Engineer: An aspartate on one strand of the target sits among other acidic residues, facing the binder's CDR3 loop. The target is ribosome-binding factor A from Methylobacterium, possibly just one domain: MVDTEITPALKDAIETVIRQELGRFGIAQVEAIGTEDHDGDPVIRVLVHYSHADAEPDPKVASETITKLNDRLFELKEPRFAYISHDVPEVVRRRRGRP

The binder is a nanobody, numbered sequentially rather than by an antibody scheme, and starts as: QVQLQESGGGLVQAGGSLRLTCALSERSISDFNAGWFRQPPGKEREFVASLYALNGFTHYTDSVKGRFTISRDNAENTLYLQMNSLKTEDTAVYYCAATGPYNGRFRKYAKYWGQGTQVTVSS

Predicted complex (target, then binder):
């Protein structure tokens, strides 16, 4: 039986780490879902929705956040690895509006 | 250095049961995510079941759900696979495998392997 549940306590712990590490970039929402990766291993997909189109953290900050999140999951005895996806709002470009 | 030794394979009629045992040495089973793979005749090795060290969660491939049970005994340092309601399709060499408790991607990082034990299910 695949355990895909994310408990409220686990969601809160994930969101706490995400806001501590990435909050300065302007976060609109954090989602966390249990799923499987390509190998069939149970994993957690964390989706970070940013408020602004130019907010995305640089690769070093993103990498350090993955490390800190997974260290916290280990402390909580959560064995699933967490992947982080970064979702920035689309910049709407109009022909007249973008010289 | 952990070493894994399977036992309990054999010939059984369809509908029967077998219990596979994987004995670990040199290290405690509680330090490992562990599980079972099998290789049917002429096919690639496939995942059967896993048990995660940190929280004891189990995962099964769909074809064995409700029929197979993975468990462990930390005092005996063993991993078990109880196989009930066996089918001819379950005929395979069964392998015990393990990886460390970090990064619960057992199927991706299974690193330590036993030699395999043959299970043959006849009709």
């Amino acid at each position: 039986m695949v355990d895909t549940e994310i408990t409220p306590a686990l969601k809160d712990a994930i969101e706490t780490v995400i806001r501590q590490e990435l909050g300065r970039f302007g976060i609109a929402q954090v989602e966390a879902i249990g799923t499987e990766d390509h190998d069939g291993d149970p994993v957690i997909r964390v989706l970070v929705h940013y408020s602004h189109a130019d907010a995305e953290p640089d690769p070093k900050v993103a990498s350090e956040t993955i490390t800190k999140l997974n260290d916290r999951l280990f402390e909580l005895k959560e064995p699933r690895f967490a992947y982080i996806s970064h979702d920035v709002p689309e910049v709407v470009r109009r022909r007249r509006g973008r010289p | 250095q952990v070493q894994l030794q399977e036992s309990g394979g054999g010939l059984v009629q369809a509908g029967g049961s077998l219990r596979l045992t994987c004995a670990l040495s040199e290290r405690s089973i509680s330090d490992f995510n562990a599980g079972w793979f099998r290789q049917p005749p002429g096919k690639e090795r496939e995942f059967v079941a896993s048990l995660y060290a940190l929280n004891g969660f189990t995962h099964y491939t769909d074809s064995v759900k409700g029929r197979f049970t993975i468990s462990r005994d930390n005092a005996e340092n063993t991993l078990y696979l109880q196989m009930n309601s066996l089918k001819t399709e379950d005929t395979a060499v069964y392998y015990c495998a393990a990886t460390g408790p970090y990064n619960g991607r057992f199927r991706k990082y299974a690193k330590y392997w036993g030699q395999g034990t043959q299970v043959t299910v006849s009709s």

Analyst: That aspartate is the target's D41, and it hydrogen-bonds to the backbone of the binder's F106, R107 and K108. Nearby, the binder's CDR2 lies against the target's P42, F74 and P79. Every structure and binding outcome here is predicted, with nothing measured.

Engineer: Call the best design so far the template, beginning with that sequence. Does it bind better with Y52→I/R107→N?

Analyst: No, far worse, by prediction. The binder's Y52 rests on the target's P42 and P79, while its R107 hydrogen-bonds to the backbone of the target's D39 and G40. The mutant has no reliable pose, and either the lost ring or the lost arginine could be responsible.

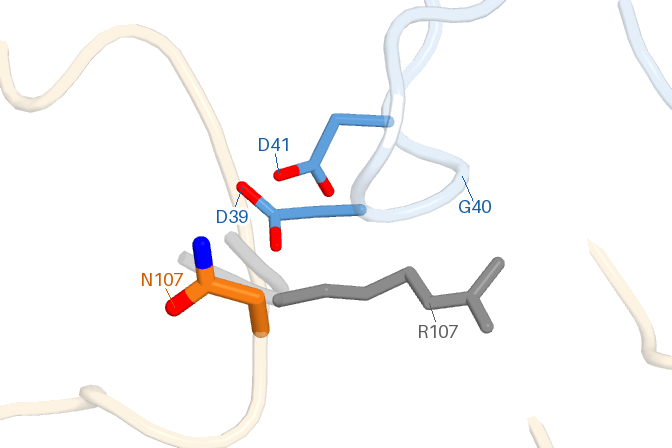
R107→N laid onto the template's pose near D39, G40 and D41, with the old side chain gray, the new one orange and target residues blue. Each close-up shows one of several predicted models, with close polar atoms joined by dashes; the discussion ignores those that don't recur across predictions.

Engineer: Does L54→I/N55→E/R105→Y leave the target bound more firmly?

Analyst: No, it is predicted to hold far less firmly. In CDR2, L54 touches the target's F74, K77 and P79, and N55 touches P79. In CDR3, R105 lies along the target's D41, V43 and F81 and hydrogen-bonds to Y83. Both loops change together, and no clear pose remains.

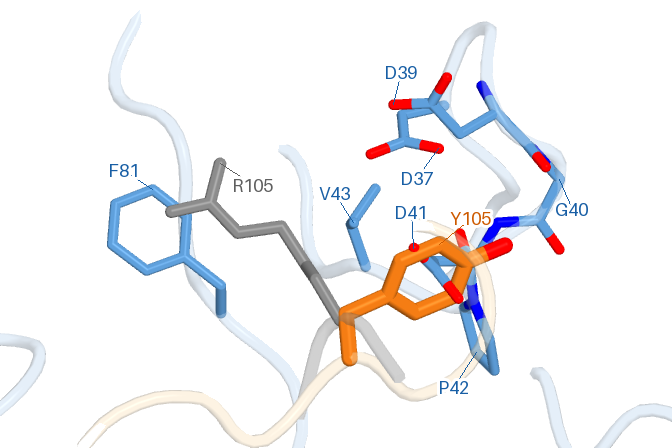
R105→Y overlaid on the template's pose, near the target's D41, V43 and F81.

Engineer: Is L54→M/F57→D/R105→E harmful or helpful?

Analyst: Very harmful in the model, which cannot place the mutant with confidence. The binder's F57 touches the target's D3, and its R105 touches D41, so acids at both positions plausibly bring repulsion.

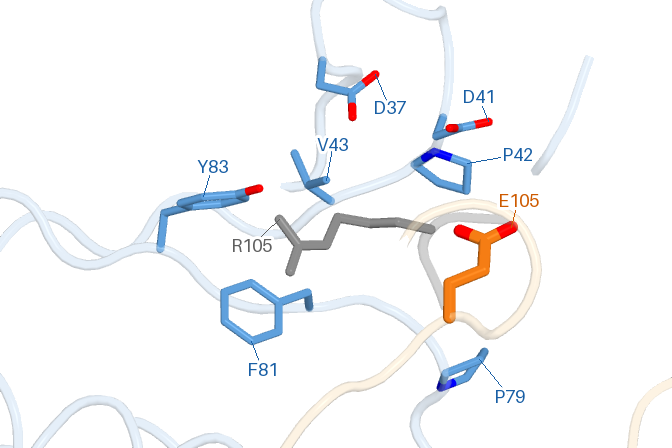
R105→E with the target's D41, V43, F81 and Y83.

Engineer: What's the effect of N55→Y?

Analyst: Negative, as computed. The small asparagine sits against the target's P79, and with tyrosine the pose becomes uncertain. A bulky ring may not fit this edge of CDR2.

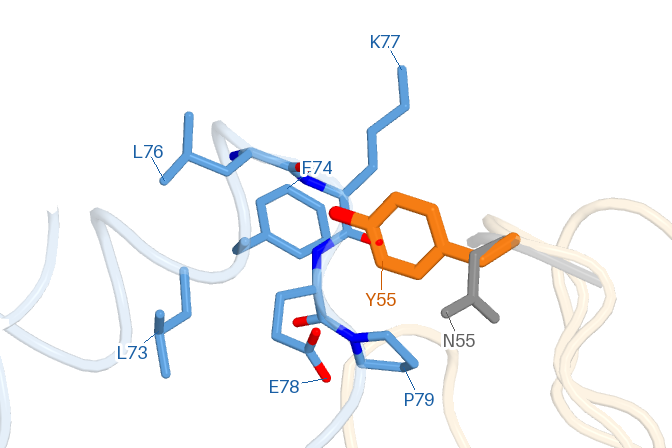
N55→Y superimposed on the template's pose, near the target's F74, K77 and P79.

Engineer: After L54→M/R105→K, does the binder attach better?

Analyst: No, it is expected to attach far less well, with no settled pose. Methionine stays hydrophobic and lysine stays positive, so shape may matter: leucine's branch against the target's F74, or arginine's flat tip by Y83.

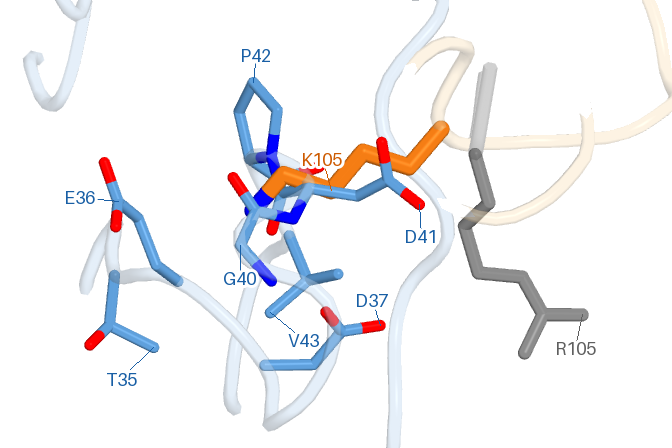
R105→K laid onto the template's pose, near the target's D37, D41 and V43.

Engineer: Does Y102→R improve binding?

Analyst: Yes, the prediction is better. The CDR3 tyrosine leans on the target's F74, and arginine keeps that contact while adding a salt bridge to the target's D71. Its long chain probably lets it both cover the ring and reach the acid. This mutant becomes the template.

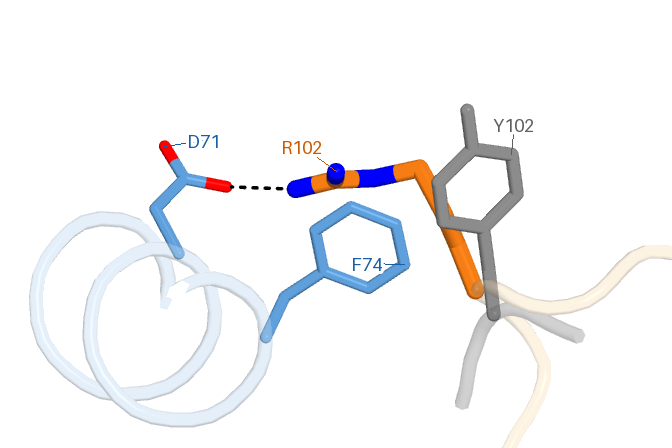
Y102→R with the target's D71 and F74.

Engineer: Is the target held more firmly with R107→L?

Analyst: No, far less firmly in the model, and the pose is no longer dependable. Leucine has neither arginine's hydrogen-bond donors for the backbone of the target's D39 and G40 nor its charge to complement that acidic turn, which likely explains the loss.

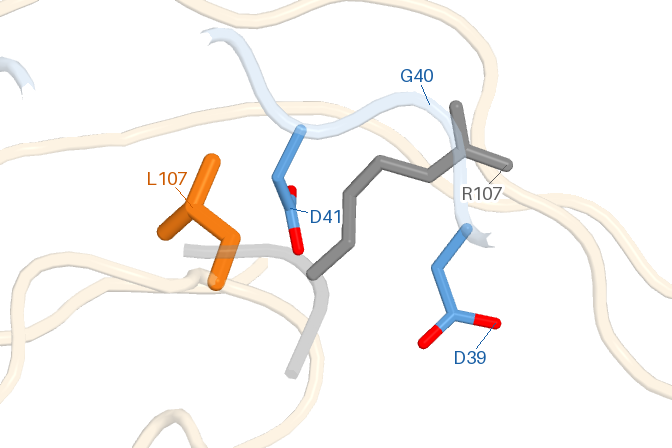
R107→L with the target's D39, G40 and D41.

Engineer: Does T99→G/G100→D/P101→K help or harm the complex?

Analyst: It is predicted to help. The binder's positions 99 and 100 make no lasting target contact before or after, and 101 only grazes the target's F74 either way. Elsewhere, the binder's F57 gains contact with the target's P42. CDR3 may settle differently, but the contacts don't single out a cause. All three swaps join the template.

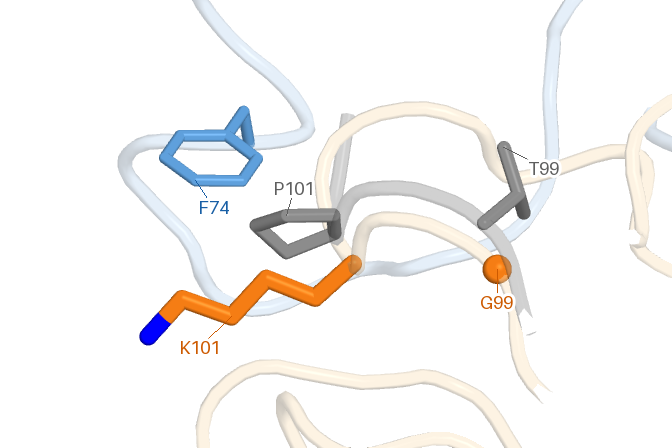
P101→K and T99→G with the target's F74.

Engineer: What effect does L54→D/R105→H/F106→R have?

Analyst: A strongly negative one, computationally, with no trustworthy pose. Aspartate brings charge to where leucine meets the target's F74 and P79, and histidine lacks R105's reach along F81 and Y83. The binder's F106, whose backbone bonds to D41, changes too, so the cause is unresolved.

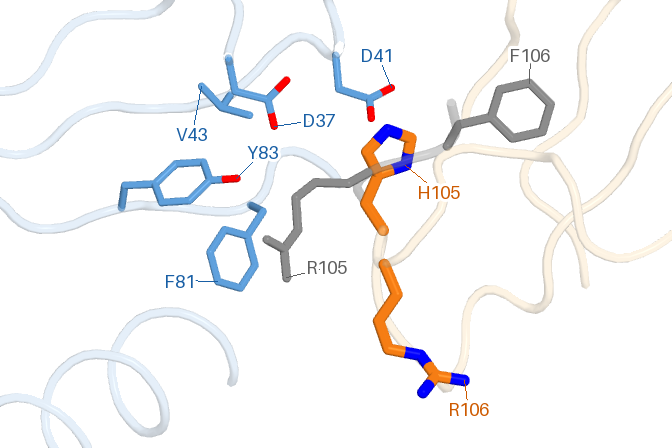
R105→H and F106→R overlaid on the template's pose, near the target's D41, F81 and Y83.

Engineer: Does the binder attach better after Y52→L/G104→S/F106→N?

Analyst: No, the modelled attachment is far poorer and its geometry uncertain. Y52 loses the ring that covers the target's P42 and P79. The binder's G104 only brushes those prolines in this template, but glycine may allow a bend that positions the neighboring backbone for D41. Any of the swaps could matter.

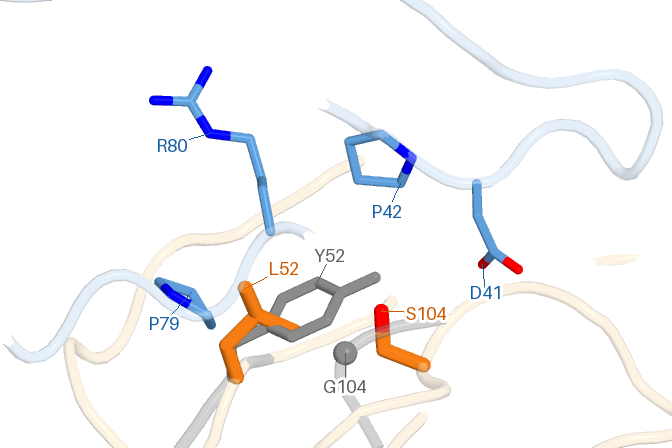
Y52→L and G104→S laid onto the template's pose, near the target's P42 and P79.

Engineer: Is binding better with K101→M/F106→Y?

Analyst: No, it is predicted to be far worse, without a credible pose. The binder's K101 hardly meets the target's F74, and F106 bonds to D41 through backbone atoms that tyrosine also has. These contacts don't explain the drop.

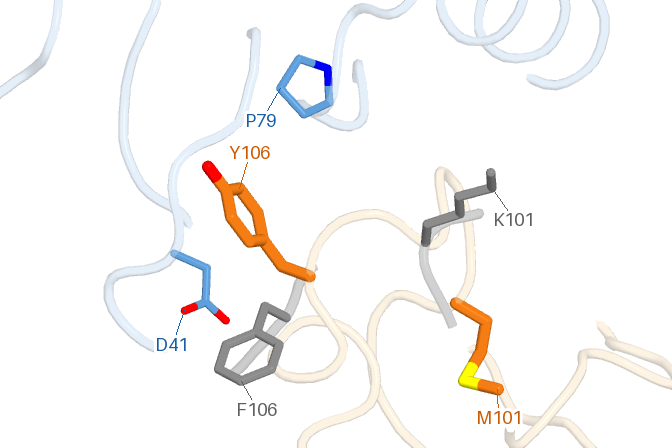
F106→Y and K101→M with the target's D41 and P79.

Engineer: Does R107→E give a firmer hold?

Analyst: No, the computed hold is far weaker, and no pose stands out. Glutamate cannot donate arginine's hydrogen bonds and would put negative charge beside the target's D39 and D41. Neutral leucine also does badly, so losing arginine's interactions probably matters even without repulsion.

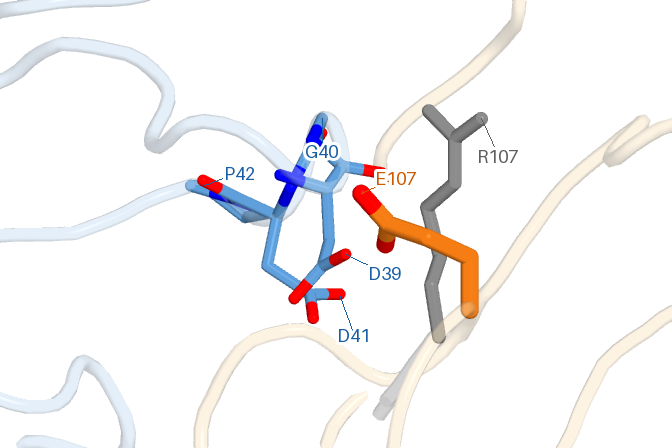
R107→E superimposed on the template's pose, near the target's D39, G40 and D41.

Engineer: Is R105→K/R107→N helpful or harmful?

Analyst: The prediction is very harmful, with the binder's placement in doubt. Both arginines flanking the target's D41 are replaced. Lysine keeps a charge and asparagine can donate hydrogen bonds, but together they apparently cannot stand in for the original contacts with the target's Y83 and D39.

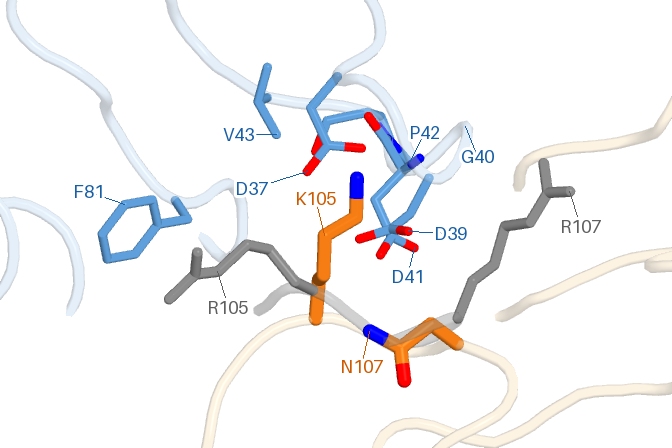
R105→K and R107→N overlaid on the template's pose, near the target's D39, D41 and F81.

Engineer: What does F57→A/R107→H/K108→V do to binding?

Analyst: Negative, and heavily so in the model, which finds no convincing pose. Alanine removes the ring touching the target's P42, and valine may strain the backbone that bonds to D41. Losing R107 could be enough, given the single swaps there.

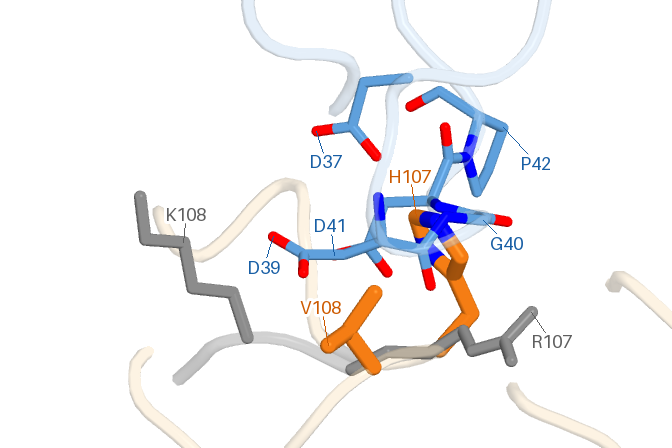
R107→H and K108→V laid onto the template's pose, near the target's D39, G40 and D41.

Engineer: After F57→L/N103→L, does the binder attach better?

Analyst: Yes, it is predicted to attach better. In CDR2, L57 keeps phenylalanine's contact with the target's P42 and adds P79 and R80, perhaps because a branched chain nestles there more easily. The binder's R105 also regains contact with the target's V43. Position 103 stays clear of the target either way, though an indirect contribution is possible. Both swaps enter the template.

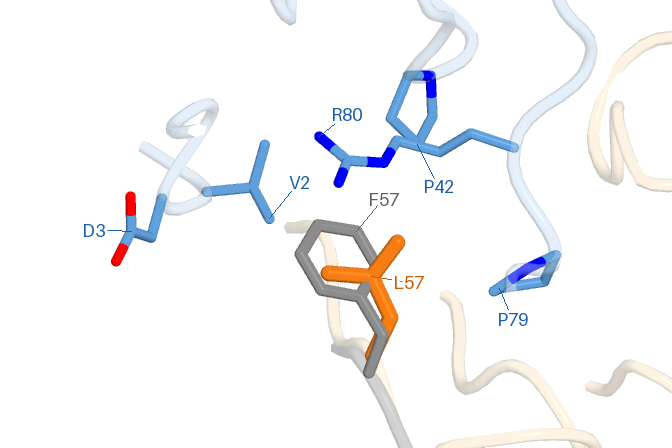
F57→L with the target's P42, P79 and R80.

Engineer: Does it bind better with Y52→W?

Analyst: No, far worse, as modelled. Tryptophan still covers the target's P42 and P79 and also reaches R80. However, the binder's L57 loses R80, and its H59 loses a hydrogen bond to the target's E36. The larger ring seems to displace its neighbors.

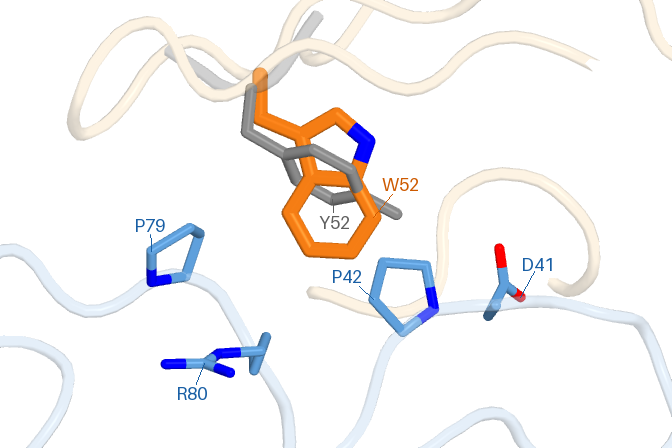
Y52→W with the target's P42, P79 and R80.

Engineer: Does Y52→T/L54→F leave the target more firmly bound?

Analyst: No, it is expected to be far less firmly bound, and the pose is unresolved. Threonine offers the target's prolines less surface than tyrosine, while phenylalanine may crowd its F74, K77 and P79. Their effects can't be separated.

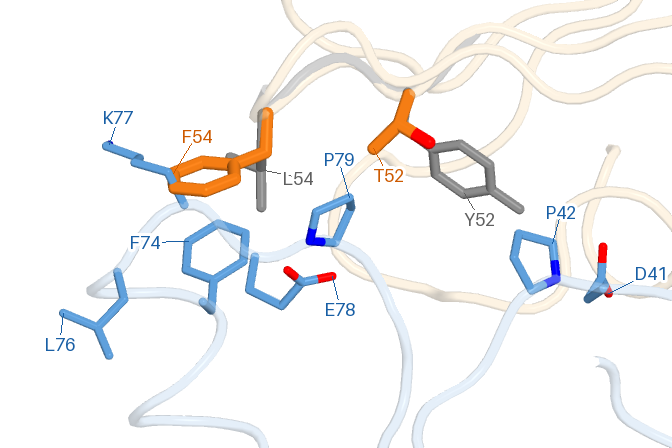
L54→F and Y52→T overlaid on the template's pose, near the target's P42, F74 and P79.

Engineer: Is L54→K harmful or helpful?

Analyst: Very harmful, by prediction. Lysine keeps leucine's contacts with the target's F74, K77 and P79, and even adds a hydrogen bond to the backbone of E78. The contacts alone don't explain the result, but placing a positive charge on a largely nonpolar patch beside K77 may cost more than that bond returns.

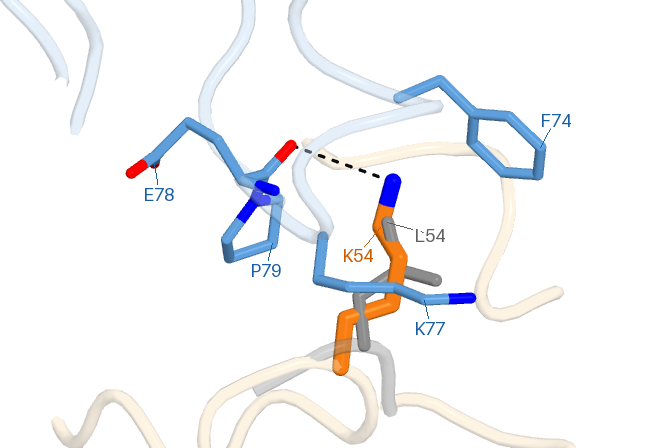
L54→K with the target's F74, K77, E78 and P79.

Engineer: Which design comes out best overall?

Analyst: The one carrying F57→L/T99→G/G100→D/P101→K/Y102→R/N103→L. It is predicted to bind far better than the start, with a confidently modelled interface. Its sequence is: QVQLQESGGGLVQAGGSLRLTCALSERSISDFNAGWFRQPPGKEREFVASLYALNGLTHYTDSVKGRFTISRDNAENTLYLQMNSLKTEDTAVYYCAAGDKRLGRFRKYAKYWGQGTQVTVSS

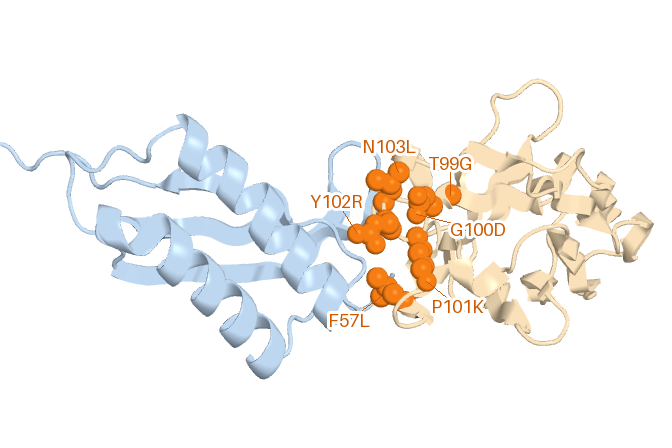
The final complex, with the target pale blue, the binder pale orange and the side chains that differ from the start as orange spheres.

Engineer: What does this target want from a binder?

Analyst: The predictions favor a CDR3 whose backbone at 106 to 108 bonds to the target's D41, with arginine at 107 for the acidic turn. They also favor keeping R105 along the target's V43, F81 and Y83, although it only changes alongside other swaps. Arginine is preferred to tyrosine at 102, against the target's F74, but its salt bridge to D71 does not persist in the final model.

In CDR2, they favor closely fitted side chains around the target's prolines: tyrosine at 52, leucine at 54, small asparagine at 55 and probably leucine at 57, with H59 bonding to the target's E36. They argue against extra bulk at 52 or 55, lysine at 54, and a hydrophobic or acidic replacement for R107.